# What does the GroES surface around Y70 ask of an antibody?

Y70 is the residue to look at first: it is the only aromatic side chain in this site, sitting on a loop beside the acidic E69. Nearby strands add K74, E81 and Q83, while a second loop offers the small, greasy V32, A33 and G34. So an antibody here meets a ring, charges of both signs and a nonpolar patch.

The target is the co-chaperonin GroES from Bdellovibrionales, the lid of the GroEL folding chamber. Every structure and every ranking below comes from computation; nobody has measured binding at the bench.

Target sequence: MTPLADRLVIRIVQAEKVTPGGIIIPDSVSTVAGHLKGEVLAVGSGAKNKKGQIRPLDVKLGDFVLFAEYAGTKVEFNSEELQIVNESDVMGIVQK

The binder is an antibody Fv, and its residues are numbered straight along each chain, not by an antibody scheme.

Starting design: VH: QVQLVESGPGRVKPSQTLSLTCTVSGDPVSSPRTVLNWIRQPAGKELEWIGRIYDSGTTFYNPSLKSRVTISVDRSKNEFSLTLNSVTAADTAVYFCGRSRITHPPQYWGQGTLVTVSS VL: AIQMTQSPSTLSASVGDRVTITCRASQDISNALAWYQQKPGKAPKLLIYDATTLQSGVPTRFSGSGSGTEFTLTISSLQPDDFASYYCQQLKNGSTFGRGTKVEIK

Folding the sequences together gives this model.
């Protein structure tokens, strides 16, 4: 699936936490109040300005992002529920 | 199938702490991608969201209640709970627990339990 | 906090009528809106999420439309089971419910 304009396709990340002592915390959805961590699976070509110039997204394929939890559209693809969001719903790019 | 049942005292005195438990059956209380909510409704009034807890343990509370609210999970009993401190008559309401998938509003609701705050 | 203004507060209708209920958000909430039905003494039942997506098991006479700040729940042909109160819920930032619309028999 290839999103249009400034949209991206995201998979919500289930994160495993490792403490400084090496103890593995059970899997859980990574979250900061009202936002989720996700992996970017696809990006649009970028938004057009009034002069027809394409502004490519700052977010790239394979990035991990923090995005607004209820933003965008839920889609089913290959038996997996994904999110399609605008780049404006992304708060930032985060470490894996 | 998933079912939720609220339990706790029906009456709480002003200035005391209200404590409620939601018992979950048919699925683990903290399955991956699960969000657990508390919502209340004063008689004849609109619903008010109290807060939610994610499978990560992260909480998000209604700002108007945040200073008095705690939501927590007991995986061993398959329950989650609400604690509301320093109650007044304004906290009299039917209290509902709710469960949803991440990014979805609550799909499963308990039947509700009336809590009356009175002397 | 995001305020939800729901109208009308009460609506009288007959079986077979087309019913329209509106919610307005105080700021842009994109499509982060749900609709619920609630009967007296019962928990709310989710009808629509993401503004327009029908919850599984909900009759197709229910539909949602809108985005941004203006949202509408429509019942295309009111049935006897549809006399109830209806609430919108924003999920953009925390959660806020509208004050509700009571749909009564005319």
């Amino acid at each position: 699936m290839t999103p249009l304009a400034d949209r991206l396709v995201i998979r919500i990340v289930q994160a495993e936490k490792v403490t400084p002592g090496g103890i593995i915390i059970p899997d859980s959805v990574s979250t900061v109040a009202g936002h989720l961590k996700g992996e970017v699976l696809a990006v649009g070509s970028g938004a057009k300005n009034k002069k027809g110039q394409i502004r490519p997204l700052d977010v790239k394929l394979g990035d991990f992002v923090l995005f607004a939890e209820y933003a965008g559209t839920k889609v089913e693809f290959n038996s997996e529920e994904l999110q399609i969001v605008n780049e404006s719903d992304v708060m930032g790019i985060v470490q894996k | 199938q998933v079912q939720l049942v609220e339990s706790g005292p029906g009456r709480v005195k002003p200035s005391q702490t209200l404590s409620l438990t939601c018992t979950v059956s048919g699925d683990p209380v903290s399955s991956p991608r699960t969000v657990l909510n508390w919502i209340r409704q004063p008689a004849g009034k609109e619903l008010e969201w109290i807060g939610r807890i994610y499978d990560s343990g992260t909480t998000f509370y209604n700002p108007s209640l945040k200073s008095r609210v705690t939501i927590s999970v007991d995986r061993s009993k398959n329950e989650f709970s609400l604690t509301l401190n320093s109650v007044t008559a304004a906290d009299t309401a039917v209290y509902f627990c709710g469960r949803s998938r991440i990014t979805h509003p609550p799909q499963y609701w308990g039947q509700g339990t009336l809590v009356t705050v009175s002397s | 906090a995001i305020q939800m203004t729901q109208s009308p507060s009460t609506l009288s209708a007959s079986v077979g009528d087309r019913v329209t209920i509106t919610c307005r958000a105080s700021q842009d909430i994109s499509n982060a809106l749900a609709w619920y039905q609630q009967k007296p003494g019962k928990a709310p039942k989710l009808l629509i999420y993401d503004a327009t997506t029908l919850q599984s098991g909900v009759p197709t006479r229910f539909s949602g439309s809108g985005s941004g700040t203006e949202f509408t729940l429509t019942i295309s042909s009111l049935q006897p089971d549809d006399f109830a109160s209806y609430y919108c819920q924003q999920l953009k930032n925390g959660s806020t419910f509208g004050r509700g619309t009571k749909v009564e028999i005319k």

At the start, heavy R52 forms a salt bridge with target E69 and packs against Y70, and heavy Y54 hydrogen-bonds to E69. Heavy R33 and R101 both pair with E81. On the light chain, D50 pairs with K74, while A32 and L91 rest against Y70.

## Step 1: heavy Y to H at position 54, heavy I to M at position 102

For the variant with both swaps, predicted affinity for the target falls relative to the working design, so the start stands. Y54, in CDR-H2, packs on E69 and hydrogen-bonds to it; I102, in CDR-H3, packs on L36. The model finds no pose it trusts for the variant, so there are no new contacts to compare. Histidine is a smaller, more polar ring than tyrosine, which may matter, but the pair can't be separated.

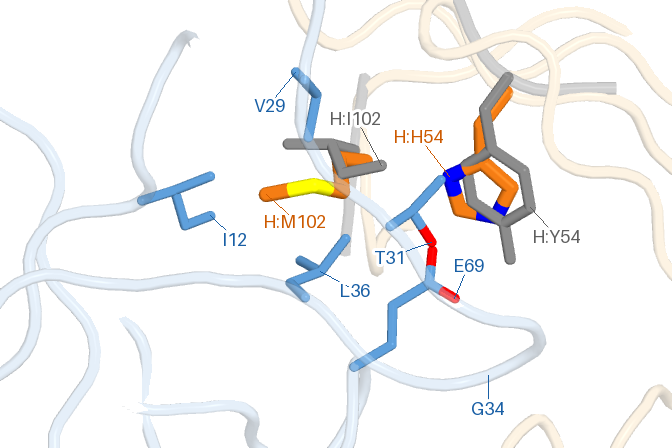
Heavy Y54H and I102M, laid onto the earlier design's pose, with the old side chains in gray, the new ones in orange and target residues including L36 and E69 in blue. Throughout, dashed lines are the polar contacts of just the one model drawn; the description keeps to bonds found in a majority of the models.

## Step 2: heavy R to L at position 52, light D to Q at position 50

Relative to the working design, these two swaps make the binder a far poorer one by prediction, and they are dropped. Heavy R52 (CDR-H2) has its salt bridge with E69, and light D50 (CDR-L2) has one with K74. Leucine and glutamine carry no charge, so neither bridge can form. That is a likely reason for the drop, though the modelled pose is too uncertain to confirm it or to split the blame.

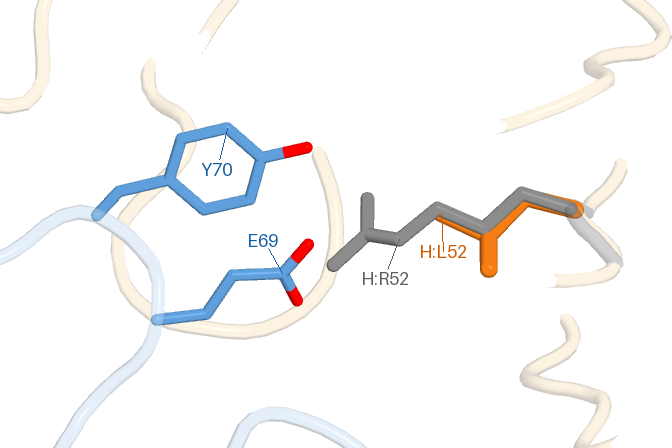
Heavy R52L, laid onto the earlier design's pose, with target residues E69 and Y70.

## Step 3: light Y to F at position 49

Carrying this swap, the complex is predicted to be about as stable as the working design, which stays unchanged. Light Y49 is a framework residue that only grazes target K74, and F49 has no lasting contact at all. The swap removes a hydroxyl that was doing little at the interface, which probably explains the flat result.

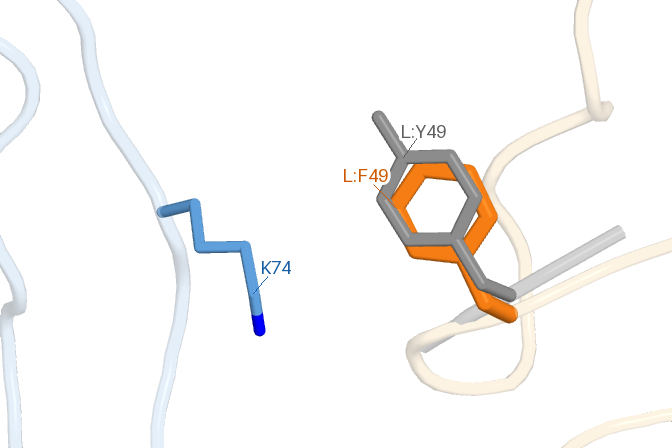
Light Y49F beside target K74.

## Step 4: heavy T to G at position 103

For the T to G variant, predicted affinity stays about level with the working design, and the swap isn't kept. T103, in CDR-H3, packs on E69 and Q83, and its backbone hydrogen-bonds to K74. G103 has no side chain to pack, but its backbone hydrogen-bonds to both E69 and K74. The backbone bonding may make up for the lost packing.

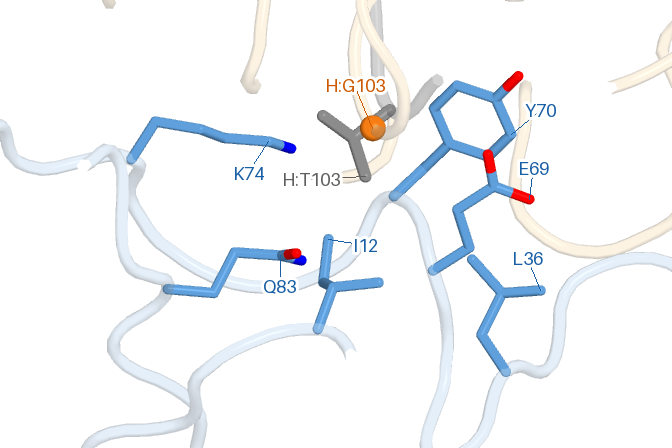
Heavy T103G, with target residues including E69, Y70, K74 and Q83.

## Step 5: heavy T to S at position 58

Relative to the working design, T to S makes a better binder by prediction, and S58 is carried forward. Position 58 is in CDR-H2. The threonine has no steady contact with the target, whereas the serine hydrogen-bonds to T31. Both side chains have a hydroxyl, so the smaller size of serine may be what lets it fit.

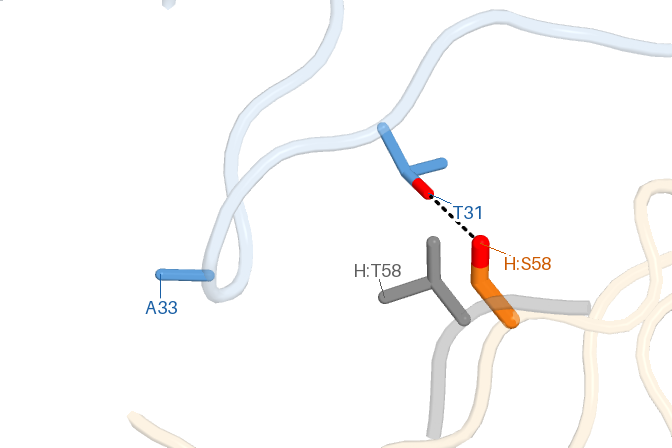
Heavy T58S, with target residues T31 and A33.

## Step 6: light D to A at position 50

Carrying D to A, the complex is predicted to be about as stable as the working design, so D50 stays. The swap costs the salt bridge with K74, and A50 merely brushes G72. Elsewhere, heavy R52 loses its bridge to E69 and I102 its packing on L36, while heavy R33 gains a hydrogen bond to Q14 and a salt bridge with E81. The new charge pairing at E81 perhaps offsets the lost ones.

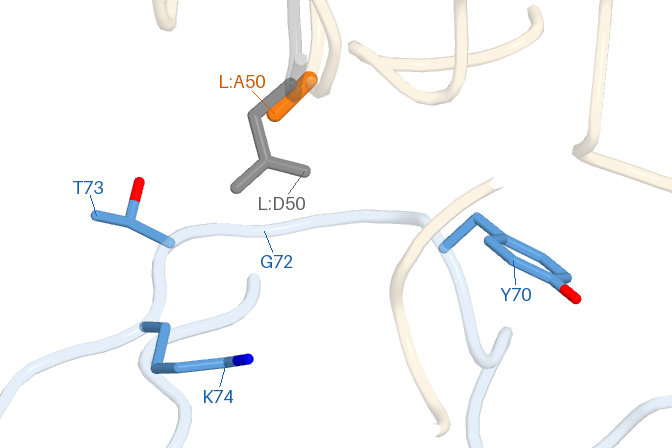
Light D50A, with target residues Y70, G72, T73 and K74.

## Step 7: heavy T to N at position 103

For the T to N variant, predicted affinity rises relative to the working design, and N103 is carried forward. Where T103 packed on E69 and Q83, N103 packs on L36, E69 and K74. Its side chain hydrogen-bonds to Q83 and to the backbone of Y70, and its own backbone bonds to E69, Y70 and K74. The whole pose shifts as well: R52 comes off Y70, and Y54 now packs on G34. An amide suits this polar pocket, which is probably part of the gain.

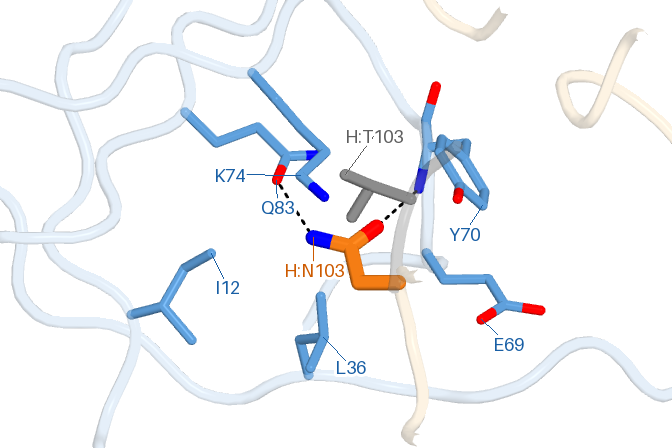
Heavy T103N, with target residues including L36, E69, Y70, K74 and Q83.

## Step 8: heavy Y to F at position 54

Relative to the working design, Y to F makes a poorer binder by prediction, and Y54 stays. The tyrosine packs on A33, G34 and E69 and hydrogen-bonds to E69. The phenylalanine still packs on G34 and E69, but it loses A33 and the hydrogen bond. With no hydroxyl, F54 has nothing polar to offer E69, which likely accounts for the drop in this pose.

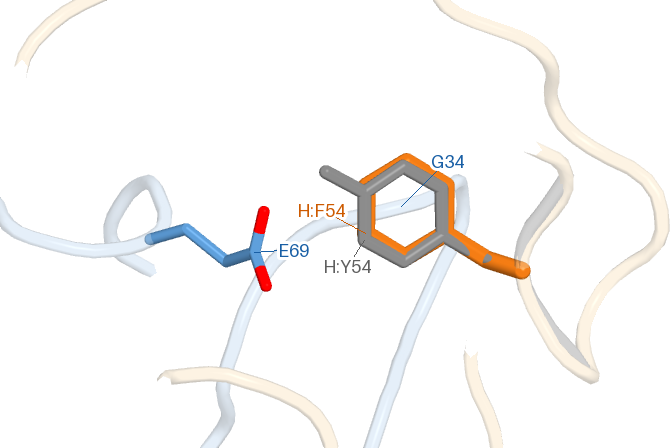
Heavy Y54F, with the old binder laid onto the new pose and target residues G34 and E69.

## Step 9: heavy P to V at position 105

Carrying P to V, the complex is predicted to be far less stable than the working design, and P105 stays. This CDR-H3 proline only skims Y70, so little direct contact is at stake. The variant has no trustworthy pose, and the contacts don't explain so large a fall.

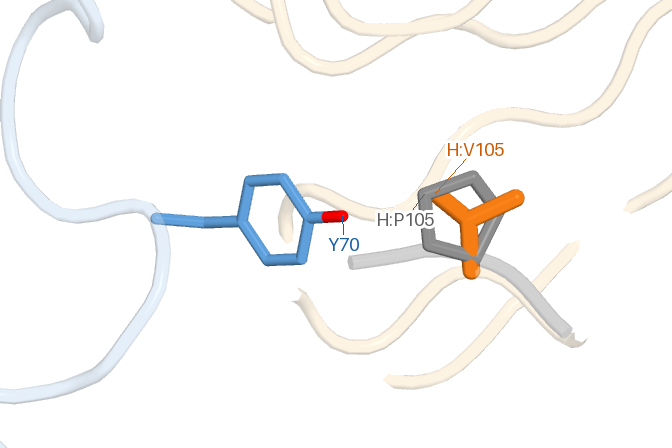
Heavy P105V, laid onto the earlier design's pose, beside target Y70.

## Step 10: heavy N to F at position 103

For the N to F variant, predicted affinity falls far below that of the working design, and N103 stays. F103 actually packs more widely, reaching I12 and Q83 as well as L36, E69 and K74, and its backbone bonds survive. What goes is the side chain's hydrogen bonding to Q83 and to the backbone of Y70. The pose also shifts, and light S30 and N31 lose hydrogen bonds to the backbone of G72 and K74. Extra greasy contact probably can't pay for that lost polar bonding.

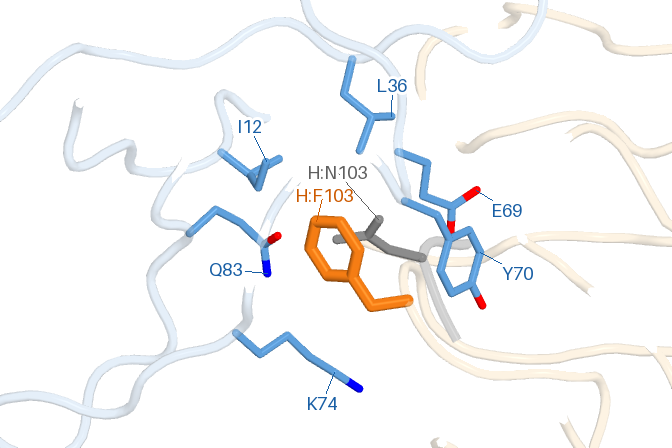
Heavy N103F, with target residues including I12, L36, Y70, K74 and Q83.

## Step 11: heavy H to R at position 104, light A to R at position 32

Relative to the working design, this pair makes a far poorer binder by prediction, and neither swap is kept. Heavy H104 (CDR-H3) bonds to Y70 through its backbone, and light A32 (CDR-L1) packs on Y70. R104 gains a salt bridge with E81, and R32 gains hydrogen bonds to the backbone of A71 and G72. But both arginines sit near K74, and N103 loses its side-chain bond to Y70's backbone. Crowding positive charge around a lysine is a plausible culprit, though the two swaps can't be told apart.

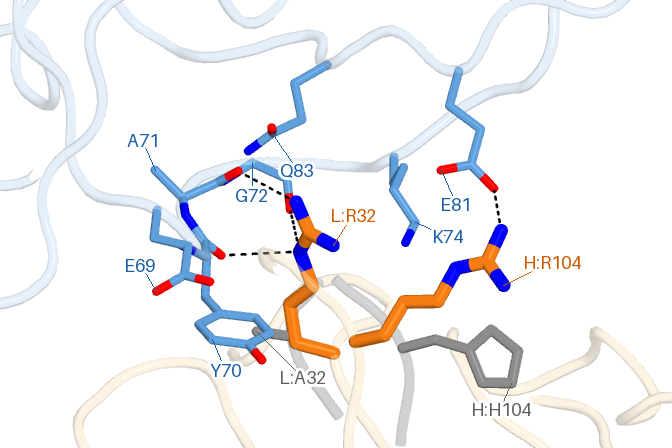
Light A32R and heavy H104R, with target residues including Y70, K74 and E81.

## Step 12: heavy R to K at position 52

Carrying R to K, the complex is predicted to be about as stable as the working design, and R52 stays. Both residues make the salt bridge with E69. The positive charge is kept, which is likely why little changes.

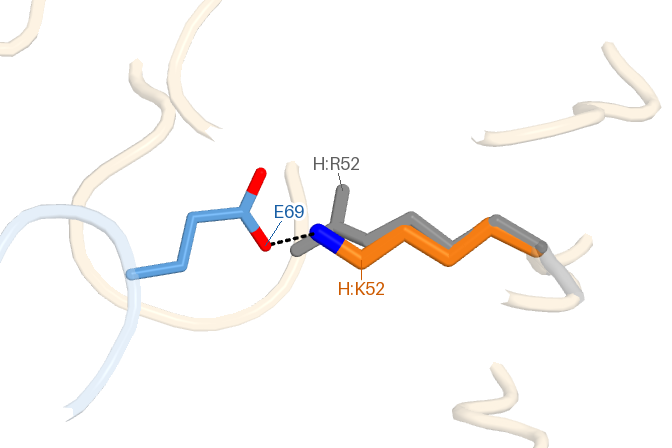
Heavy R52K, with the old binder laid onto the new pose, beside target E69.

## Step 13: heavy Y to F at position 54, heavy S to V at position 58

For the variant with both swaps, predicted affinity rises relative to the working design, and F54 and V58 are carried forward together. Before, Y54 sits on A33, G34 and E69, and S58 no longer has a steady contact, its bond to T31 having gone. In the shifted pose, F54 packs on A15 and V58 on E16 and K17. Heavy R33 now reaches I12, and heavy W49 packs on V32. Nonpolar side chains probably suit this new footing, but the gain belongs to the pair: F54 alone was predicted to be worse in step 8.

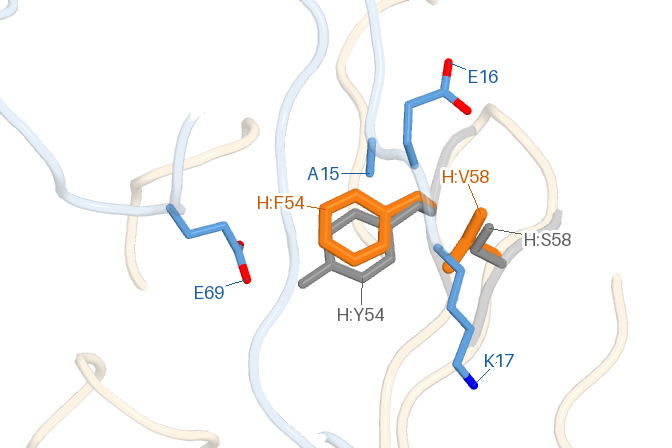
Heavy Y54F and S58V, with the old binder laid onto the new pose and target residues A15, E16, K17 and E69.

## Step 14: light A to P at position 32, light G to L at position 94

Relative to the working design, this pair makes a far poorer binder by prediction, and both swaps are dropped. P32 still packs on Y70 as A32 did, and L94 (CDR-L3) grazes A33 where G94 grazed V32 and A33. The losses are on the heavy chain: R33 lets go of the backbone of I12, R52 of the backbone of V32, and W49 of V32. Leucine's bulk may push the chains out of place, but the contacts don't settle it.

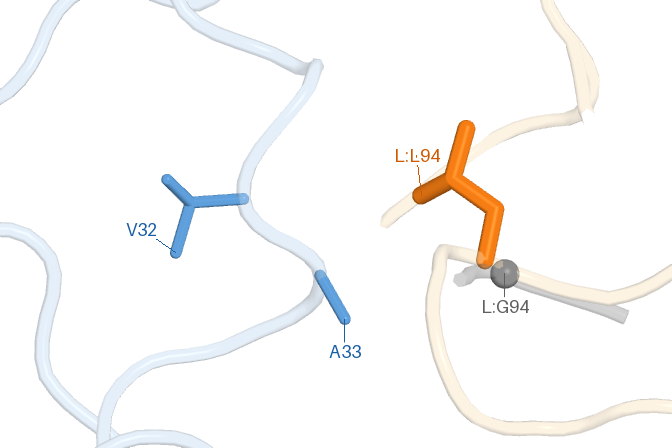
Light G94L, with target residues V32 and A33.

## Step 15: heavy L to W at position 36, light N to E at position 93

Carrying both swaps, the complex is predicted to be about as stable as the working design, which stays as it was. Heavy position 36 (CDR-H1) has no steady target contact with either residue, and light 93 (CDR-L3) only skims V32 and A33 with either. Heavy R33 loses its hydrogen bond to the backbone of I12. Since the swapped side chains do so little at the interface, a flat result is unsurprising.

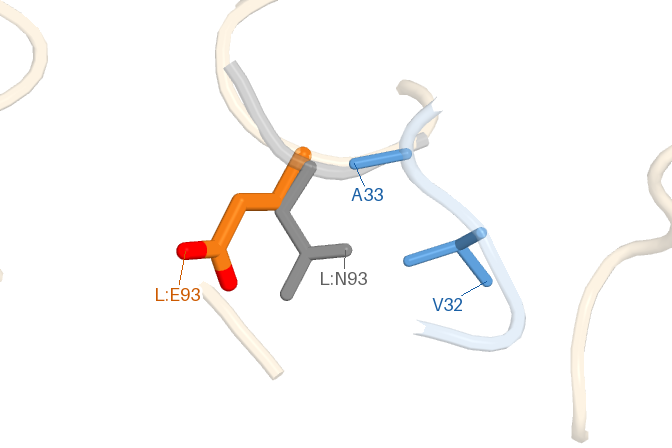
Light N93E, with target residues V32 and A33.

## Where the design ends up

The best design is the one from step 13, with heavy F54, V58 and N103. It is predicted to bind far better than the start.

Final design: VH: QVQLVESGPGRVKPSQTLSLTCTVSGDPVSSPRTVLNWIRQPAGKELEWIGRIFDSGVTFYNPSLKSRVTISVDRSKNEFSLTLNSVTAADTAVYFCGRSRINHPPQYWGQGTLVTVSS VL: AIQMTQSPSTLSASVGDRVTITCRASQDISNALAWYQQKPGKAPKLLIYDATTLQSGVPTRFSGSGSGTEFTLTISSLQPDDFASYYCQQLKNGSTFGRGTKVEIK

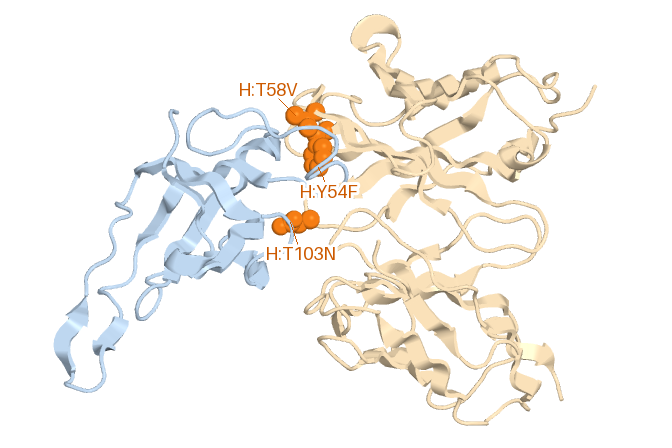
The whole final complex, with the target in pale blue, the binder in pale orange and the side chains that differ from the start as orange spheres.

## What this target wants from a binder

The predictions favor a heavy-chain-led interface. At heavy 103, they favor asparagine, which can hydrogen-bond around Y70; threonine and glycine rank lower, and phenylalanine falls far behind despite packing more widely. At heavy 52, they favor a positive charge facing E69: arginine and lysine look interchangeable, while leucine appears only in a failed pair.

Heavy 54 and 58 are best read together. Phenylalanine at 54 is predicted to hurt beside S58 but belongs to a winning pair with V58, where the two nonpolar side chains lie along A15, E16 and K17. Keep the tyrosine unless 58 changes too.

Around Y70 and K74, the predictions favor a small light-chain residue at 32. Arginine and proline there both came in far worse, though each had a partner swap. Extra positive charge near K74 looks risky, while light D50 pairs well with that lysine but seems dispensable, at least in the design where alanine was tried. Heavy P105 is best left alone, even though its contacts don't say why.